The target was a DUF4168 domain-containing protein from Flavobacteriaceae.

Target sequence: MKTFYLSLICCFTLVSSTYSQAREEKAKKKYEAEMDRKQDEYISDFLATIEVDDFQKEIITQSMKSYFEEFKNINMLQVRDVQRQELIQNLDNTHFVDLKAMVSEDTMSKIMDALKGKWKKETNREKKKRLKKEKKKNKN

Starting binder sequence: DEEELQEEIEEAADEVLEELRAAGLSDQEIREYLWYKYFMFVLDGNEDPEVMKRLARAVDARL

Backbone model:
């Protein structure tokens, strides 16, 4: 537990000097663009794992991006933690009302898991292993 | 054990806040940094973003 902790502390503080450099306007724009790219990749990879049509994929994409933006805005407010958690709970309760009417309960649950970081994308190593297995299967 | 984990998170939060303030970050810069670290952790597909979220939240509560 304490070794895992020290790892987490290092993760939070390891880039503090790098973050100070990112305060420059040009570096901040590059950093924000990288975040946008990673967000798009994450959502795209997630959507490939669920059975929804292209129209639903676009609606889910926009809903997930809007949720992340609202979550960001709430976390940057100068409010006490109790109020922040109330705002997040209200966002969770209200943001997806229209989407819930358009997708199955199972799909909505998977979307919520992805938004909360409970979905894990396949690593490059896992992908290579799976593709190698599929090639073997097809040669039979 | 949940109580032990939360106590360790609170201790780590004290240390993280201390280091970020020593690095010269304002409270608002710390909020931006905390959100950034959590979000990148989620987007990279790391194994346990919930503990990272709890740590970020504990630091924020001290601001």
């Amino acid at each position: 537990m304490k070794t895992f902790y020290l790892s987490l502390i290092c993760c939070f503080t390891l880039v503090s000097s790098t973050y100070s450099q990112a305060r420059e306007e040009k570096a901040k724009k590059k950093y924000e663009a990288e975040m946008d790219r990673k967000q798009d990749e994450y959502i795209s990879d997630f959507l490939a794992t669920i059975e929804v049509d292209d129209f639903q994929k676009e609606i889910i994409t926009q809903s997930m991006k809007s949720y992340f933006e609202e979550f960001k805005n709430i976390n940057m407010l100068q409010v006490r933690d109790v109020q922040r958690q109330e705002l997040i709970q209200n966002l969770d309760n209200t943001h997806f009302v229209d989407l819930k009417a358009m997708v199955s309960e199972d799909t909505m649950s998977k979307i919520m898991d992805a938004l909360k970081g409970k979905w894990k994308k396949e690593t490059n190593r896992e992908k290579k292993k799976r593709l190698k297995k599929e090639k073997k299967k097809n040669k039979n | 054990d949940e109580e032990e984990l939360q106590e360790e998170i609170e201790e780590a939060a004290d240390e993280v806040l201390e280091e970020l303030r020593a690095a010269g970050l304002s409270d608002q810069e710390i909020r931006e940094y905390l959100w950034y670290k959590y979000f990148m952790f989620v987007l990279d597909g790391n194994e346990d973003p919930e503990v990272m979220k709890r740590l970020a939240r504990a630091v924020d509560a001290r601001l």

All structures and outcomes here were predicted rather than measured, and real binding may differ.

The first trial combined E8R, L34V and R57E: predicted binding deteriorated sharply versus the starting design. The binder's Glu8 had rested against target Tyr5, its Leu34 against target Phe12, and its Arg57 had formed a salt bridge with target Asp81. The variant could not be placed reliably, so its contacts were unknown. Putting an acid opposite Asp81 plausibly turned attraction into repulsion, though any of the mutations could have contributed. The starting sequence remained the working design.

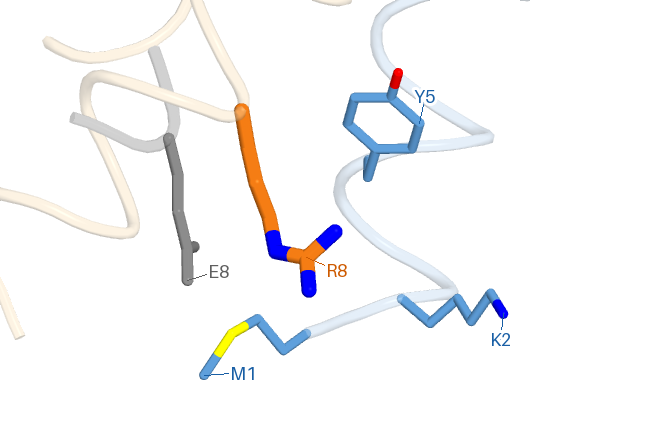
E8R beside target Met1, Lys2 and Tyr5, with the old side chain gray, the new one orange and target residues blue. In every panel, a dashed line is a polar contact in that particular model; only those that persist from model to model count as bonds in the text.

With A12L and L43F included, the binder was expected to outbind the working design. In its first helix, Ala12 had touched target Ile9, and the longer leucine also reached Leu8. In its second helix, Leu43 had lain against target Lys38, Gln39 and Tyr42; phenylalanine kept these neighbors and added Met35 and Phe68. Both larger side chains probably covered nonpolar surface more fully, although their contributions could not be separated. Both were carried forward.

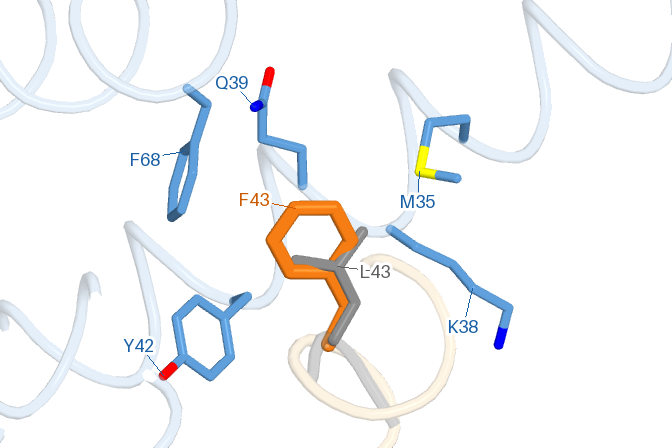
L43F among target Met35, Lys38, Gln39, Tyr42 and Phe68.

The computed affinity conferred by E29P, L34V and R57N trailed far behind that of the working design. Proline at binder position 29 gave up a salt bridge to target Arg23, and asparagine at 57 only grazed target Asp81, the arginine's former partner. The binder's Val34 still met target Phe12. Losing charge pairs on separate helices was a likely cause, and the new residues also generally favor helices less than those they replaced. None was kept.

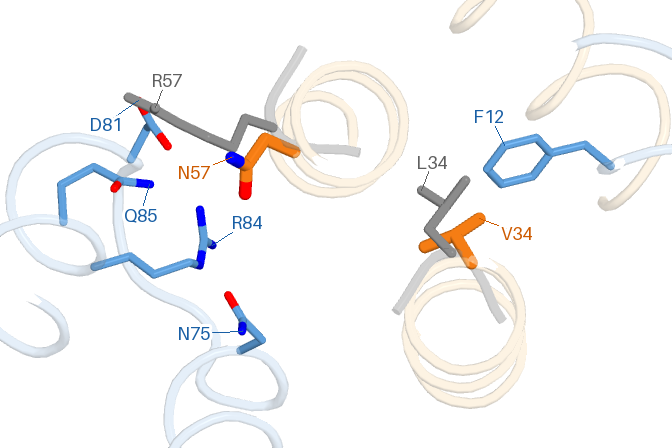
R57N and L34V with target Phe12, Asn75, Asp81, Arg84 and Gln85.

For W35H, K53R and A61R, the predicted binding outlook was positive relative to the working design. The binder's Trp35 had leaned on target Phe71, Asn75 and Met76. The smaller, more polar histidine traded Phe71 for Lys72 and made a hydrogen bond to Asn75. In the binder's third helix, Arg61 formed a salt bridge with target Asp81 where alanine had made no lasting contact, while position 53 had no regular partner before or after. The new polar interactions may both have helped, and all three mutations joined the working design.

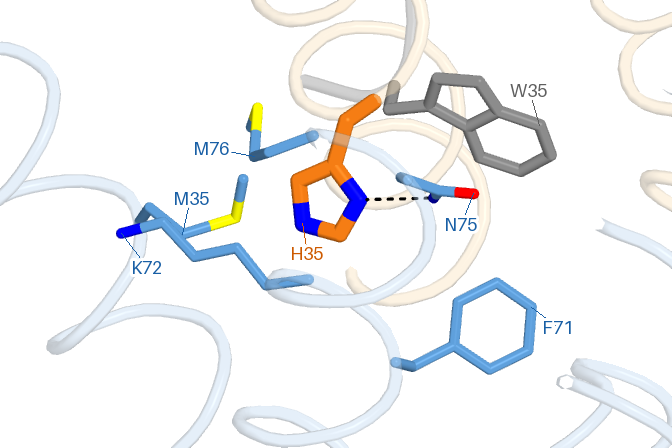
W35H with target Met35, Phe71, Lys72, Asn75 and Met76.

Predicted affinity for the K37G and F43L variant went down steeply from that of the working design. The binder's Lys37 had lain along target Phe12 and Val15, a reminder that much of a lysine side chain is hydrocarbon. No dependable complex emerged to show what replaced this. F43L removed the ring that had reached target Met35 and Phe68, but leucine had been tolerated there at the start, so glycine probably added damage by stripping away packing and loosening the helix. Both were discarded.

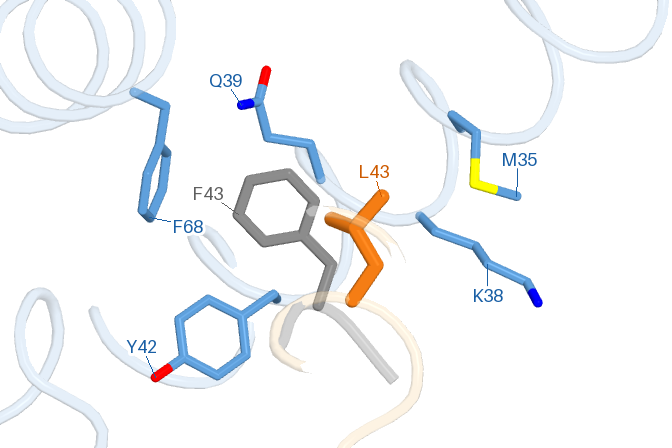
F43L among target Met35, Lys38, Gln39, Tyr42 and Phe68.

After L34G, F39K and V42I, modelled binding was greatly reduced, and the working design stood. The binder's Leu34 had touched target Phe12, its Val42 target Gly117, and its Phe39 had nestled among target Met35, Phe68 and Phe71. The variant's position was too uncertain to read new contacts. A charged lysine would be expected to suit that oily patch poorly, and a mid-helix glycine could have compounded the problem.

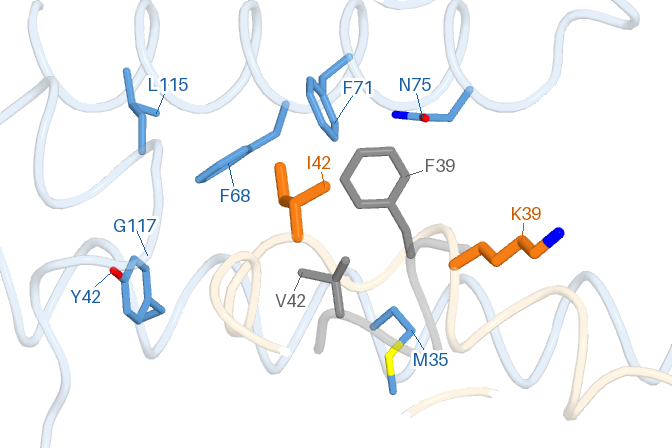
F39K and V42I with target residues including Met35, Tyr42, Phe68, Phe71 and Gly117.

The next trial paired E19A with P49A: predicted binding held about steady versus the working design. The binder's Glu19 had touched target Thr13 and its Pro49 target Gly117, whereas neither alanine maintained a contact. Those interactions therefore seemed to contribute little, although small rearrangements elsewhere might have compensated. The mutations were not retained.

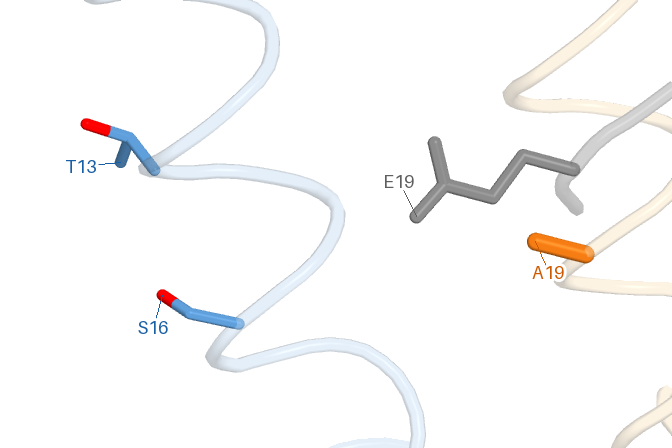
E19A near target Thr13 and Ser16.

As long as it carried V42N and F43H, the binder was expected to underperform the working design by a wide margin. Its Val42 had met target Gly117, and its Phe43 had occupied the patch around target Met35, Tyr42 and Phe68. The variant had no trustworthy placement. Histidine preserved a ring, but both replacements were more polar, suggesting that this end of the second helix needed hydrophobic character. Neither was adopted.

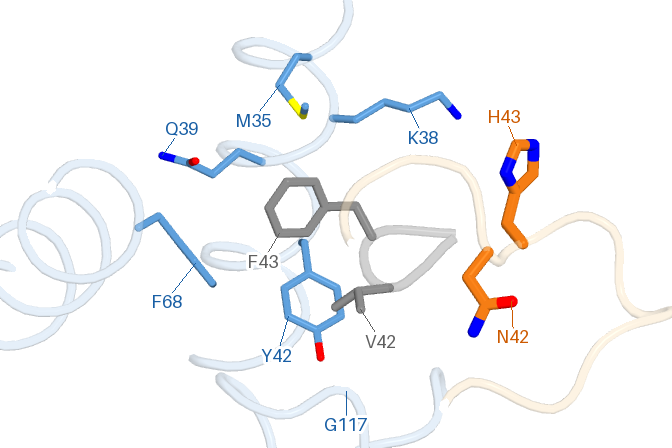
F43H and V42N, overlaid on the earlier design's pose, with target Met35, Lys38, Gln39, Tyr42, Phe68 and Gly117.

The predicted affinity conferred by Y33I, G45E and R57N fell far short of the working design's, and the set was dropped. The binder's Tyr33 had hydrogen-bonded to the backbone of target Phe12 while lying against Phe12, Ser16 and Tyr19. Isoleucine offered neither the hydroxyl nor the broad ring. R57N again removed the charge facing target Asp81, while the binder's loop residue Gly45 had only brushed the target. Without a reliable new complex, the losses at 33 and 57 were reasonable suspects, as was strain in the loop.

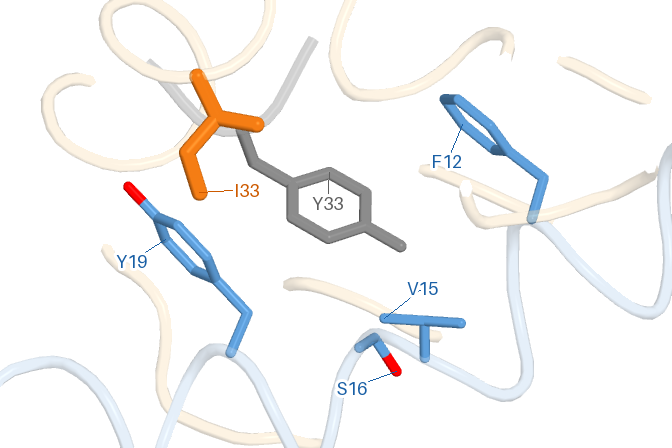
Y33I, overlaid on the earlier design's pose, with target Phe12, Val15, Ser16 and Tyr19.

For G24Q and P49Q, the computed binding outlook was roughly neutral. Binder position 24 hydrogen-bonded to target Arg23 through its backbone, so the bond survived the new side chain. The binder's Gln49 stayed against target Gly117 and gained a hydrogen bond to its backbone, while the salt bridge from binder Arg61 to target Asp81 was lost. An added hydrogen bond thus brought no net benefit, and the working design was unchanged.

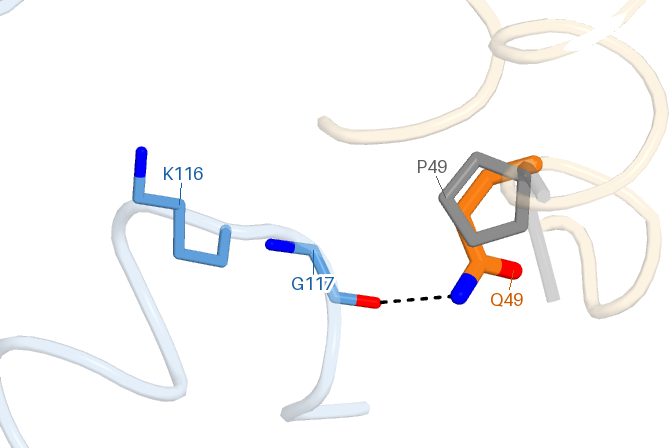
P49Q beside target Lys116 and Gly117.

Predicted affinity for the L5M and E8T variant stayed about level with the working design. The binder's Leu5 had rested on target Tyr5, which methionine only skimmed. Meanwhile its Thr8 picked up Tyr5, where Glu8 had by then lacked a consistent partner. The first helix seemed to have exchanged one modest contact for another, and neither mutation was kept.

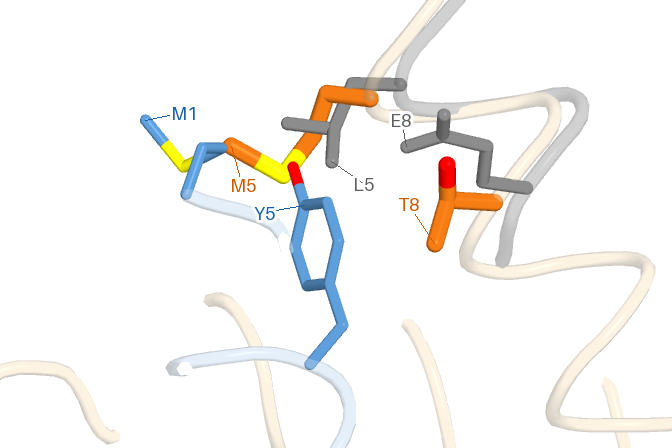
E8T and L5M beside target Met1 and Tyr5.

Binding after V51Y and D60Y was reduced in the prediction, so the working design stayed. The binder's Tyr51 lost the contact that valine had made with target Tyr5. Its Asp60 had sat unfavorably near target Asp81 but paired with target Arg84; tyrosine lay against both and hydrogen-bonded to the backbone of target Leu77 and Val79. The binder also shifted, losing its Leu12 contact with target Ile9 and its Tyr33 hydrogen bond to target Phe12. The bulky rings may have bought local contacts at the expense of the salt bridge and the overall fit.

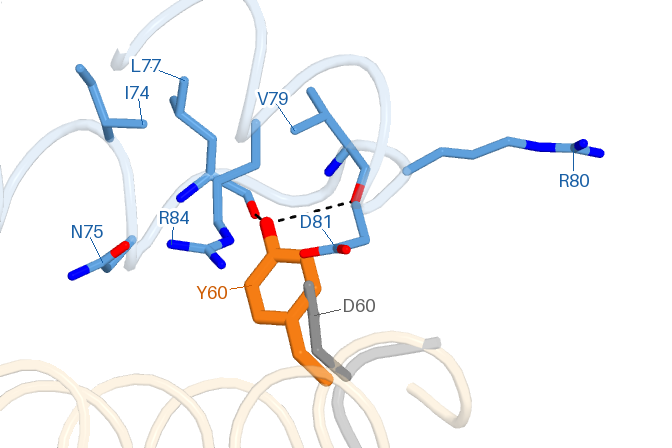
D60Y with target residues including Leu77, Val79, Asp81 and Arg84.

Another trial introduced V16L, L25V and D44W: modelled binding deteriorated severely versus the working design. The binder's Val16 had met target Phe12 and Thr13, its Leu25 target Tyr19 and Ser20, and its Asp44 had formed a salt bridge with target Lys38. New contacts could not be assigned with confidence. Replacing that small acid with a large neutral ring was the most drastic change, but the reshaped aliphatic side chains could also have fitted poorly. All were set aside.

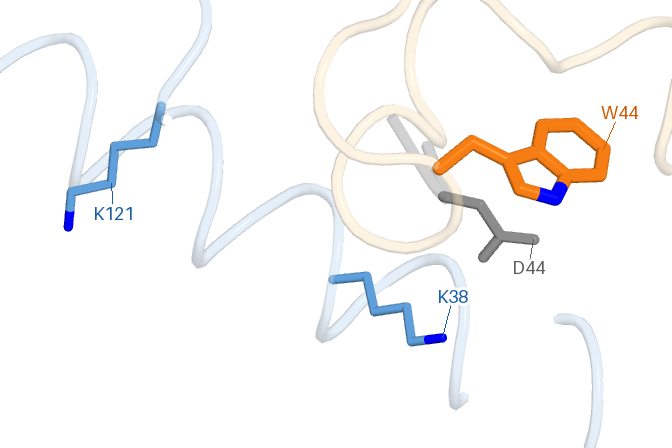
D44W near target Lys38 and Lys121.

With R31E and K37M in place, the binder was expected to fall far below the working design. Its Arg31 had touched target Gln78 close to the like-charged Arg84, so an acid might have looked helpful. Methionine likewise might have preserved the packing of binder Lys37 against target Phe12 and Val15. Yet no convincing complex was obtained, and the old contacts did not explain why. Neither mutation went forward.

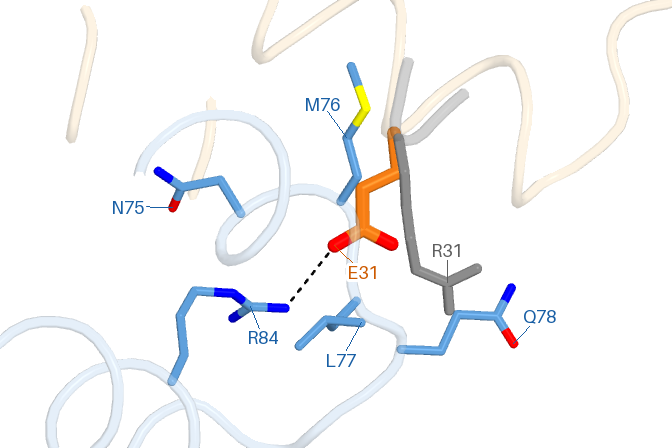
R31E with target Asn75, Met76, Leu77, Gln78 and Arg84.

The modelled affinity conferred by V16P and R31M lagged far behind that of the working design, and both were rejected. Methionine removed the binder's charge near target Arg84, while proline replaced the valine facing target Phe12 and Thr13. The variant again had no clear placement. Proline lacks the backbone hydrogen needed within a helix and probably distorted the first one. Since both replacements of binder Arg31 accompanied large losses, that arginine may also have mattered.

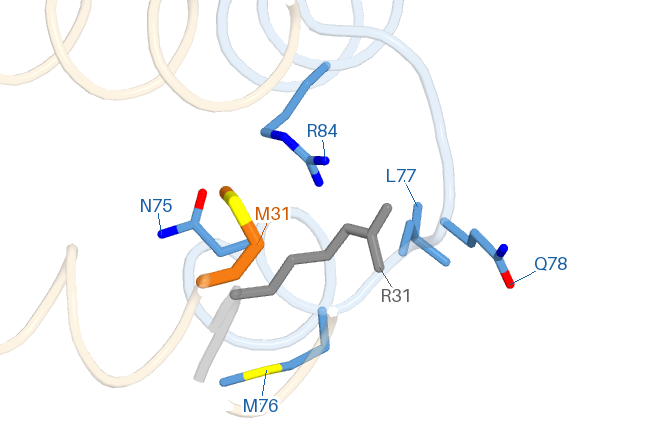
R31M, overlaid on the earlier design's pose, with target Asn75, Met76, Leu77, Gln78 and Arg84.

For M40E and V42I, the predicted binding outlook was favorable against the working design. The binder's Met40 had lain against target Glu34, Met35 and Lys38. Glutamate kept the Met35 contact and formed a salt bridge with Lys38, joining binder Asp44 at that charge. Isoleucine at 42 retained target Gly117 and also reached target Tyr42, while elsewhere binder Glu32 gained a salt bridge to target Lys72. Better charge pairing and fuller packing plausibly shared the credit, and V42I now looked an unlikely cause of the loss seen alongside L34G and F39K. Both mutations were kept.

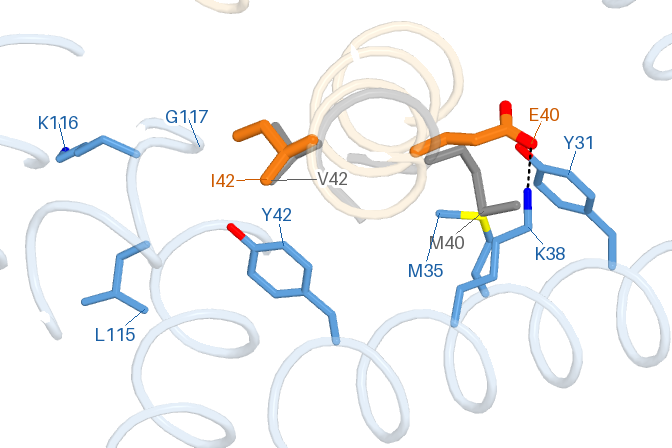
M40E and V42I with target residues including Met35, Lys38, Tyr42 and Gly117.

The best design thus carried A12L, W35H, M40E, V42I, L43F, K53R and A61R. It was predicted to bind far better than the start, with a confidently modelled interface.

Final binder sequence: DEEELQEEIEELADEVLEELRAAGLSDQEIREYLHYKYFEFIFDGNEDPEVMRRLARAVDRRL

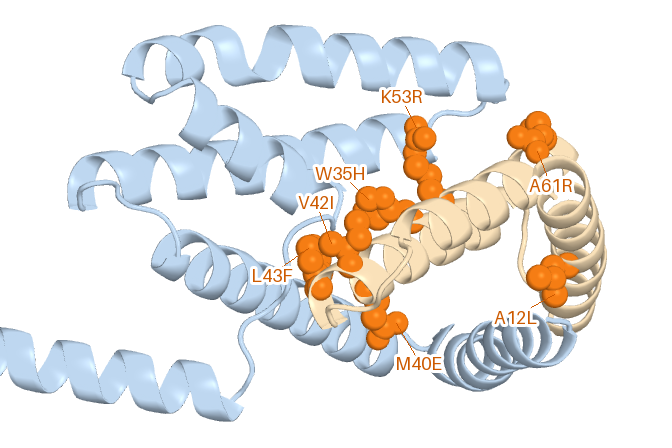
The whole final complex, with the target pale blue, the binder pale orange and side chains that differ from the start as orange spheres.

Because mutations always came in groups, the preferences at single positions remained inferences. The predictions favored a binder whose second helix carried most of the interface, with Phe39, Ile42 and Phe43 providing hydrophobic bulk against target Met35, Tyr42, Phe68 and Phe71. The binder's Tyr33 and Lys37, supported by Leu12 and Val16, covered the target stretch from Ile9 to Tyr19, and its His35 supplied a hydrogen bond to target Asn75. Around this packing, the predictions favored complementary charges: binder acids at 40 and 44 for target Lys38, an acid at 29 for target Arg23, arginines at 57 and 61 for target Asp81, and an acid at 60 for target Arg84.

Binder positions 5, 8, 19, 24 and 49 tolerated the changes tried. The predictions disfavored variants that made positions 39, 42 or 43 polar, put glycine or proline within helices, shortened Leu34, replaced Arg31, Tyr33 or Lys37, removed the charge pairs at 29, 44 or 57, or placed bulky rings at 51 and 60 together.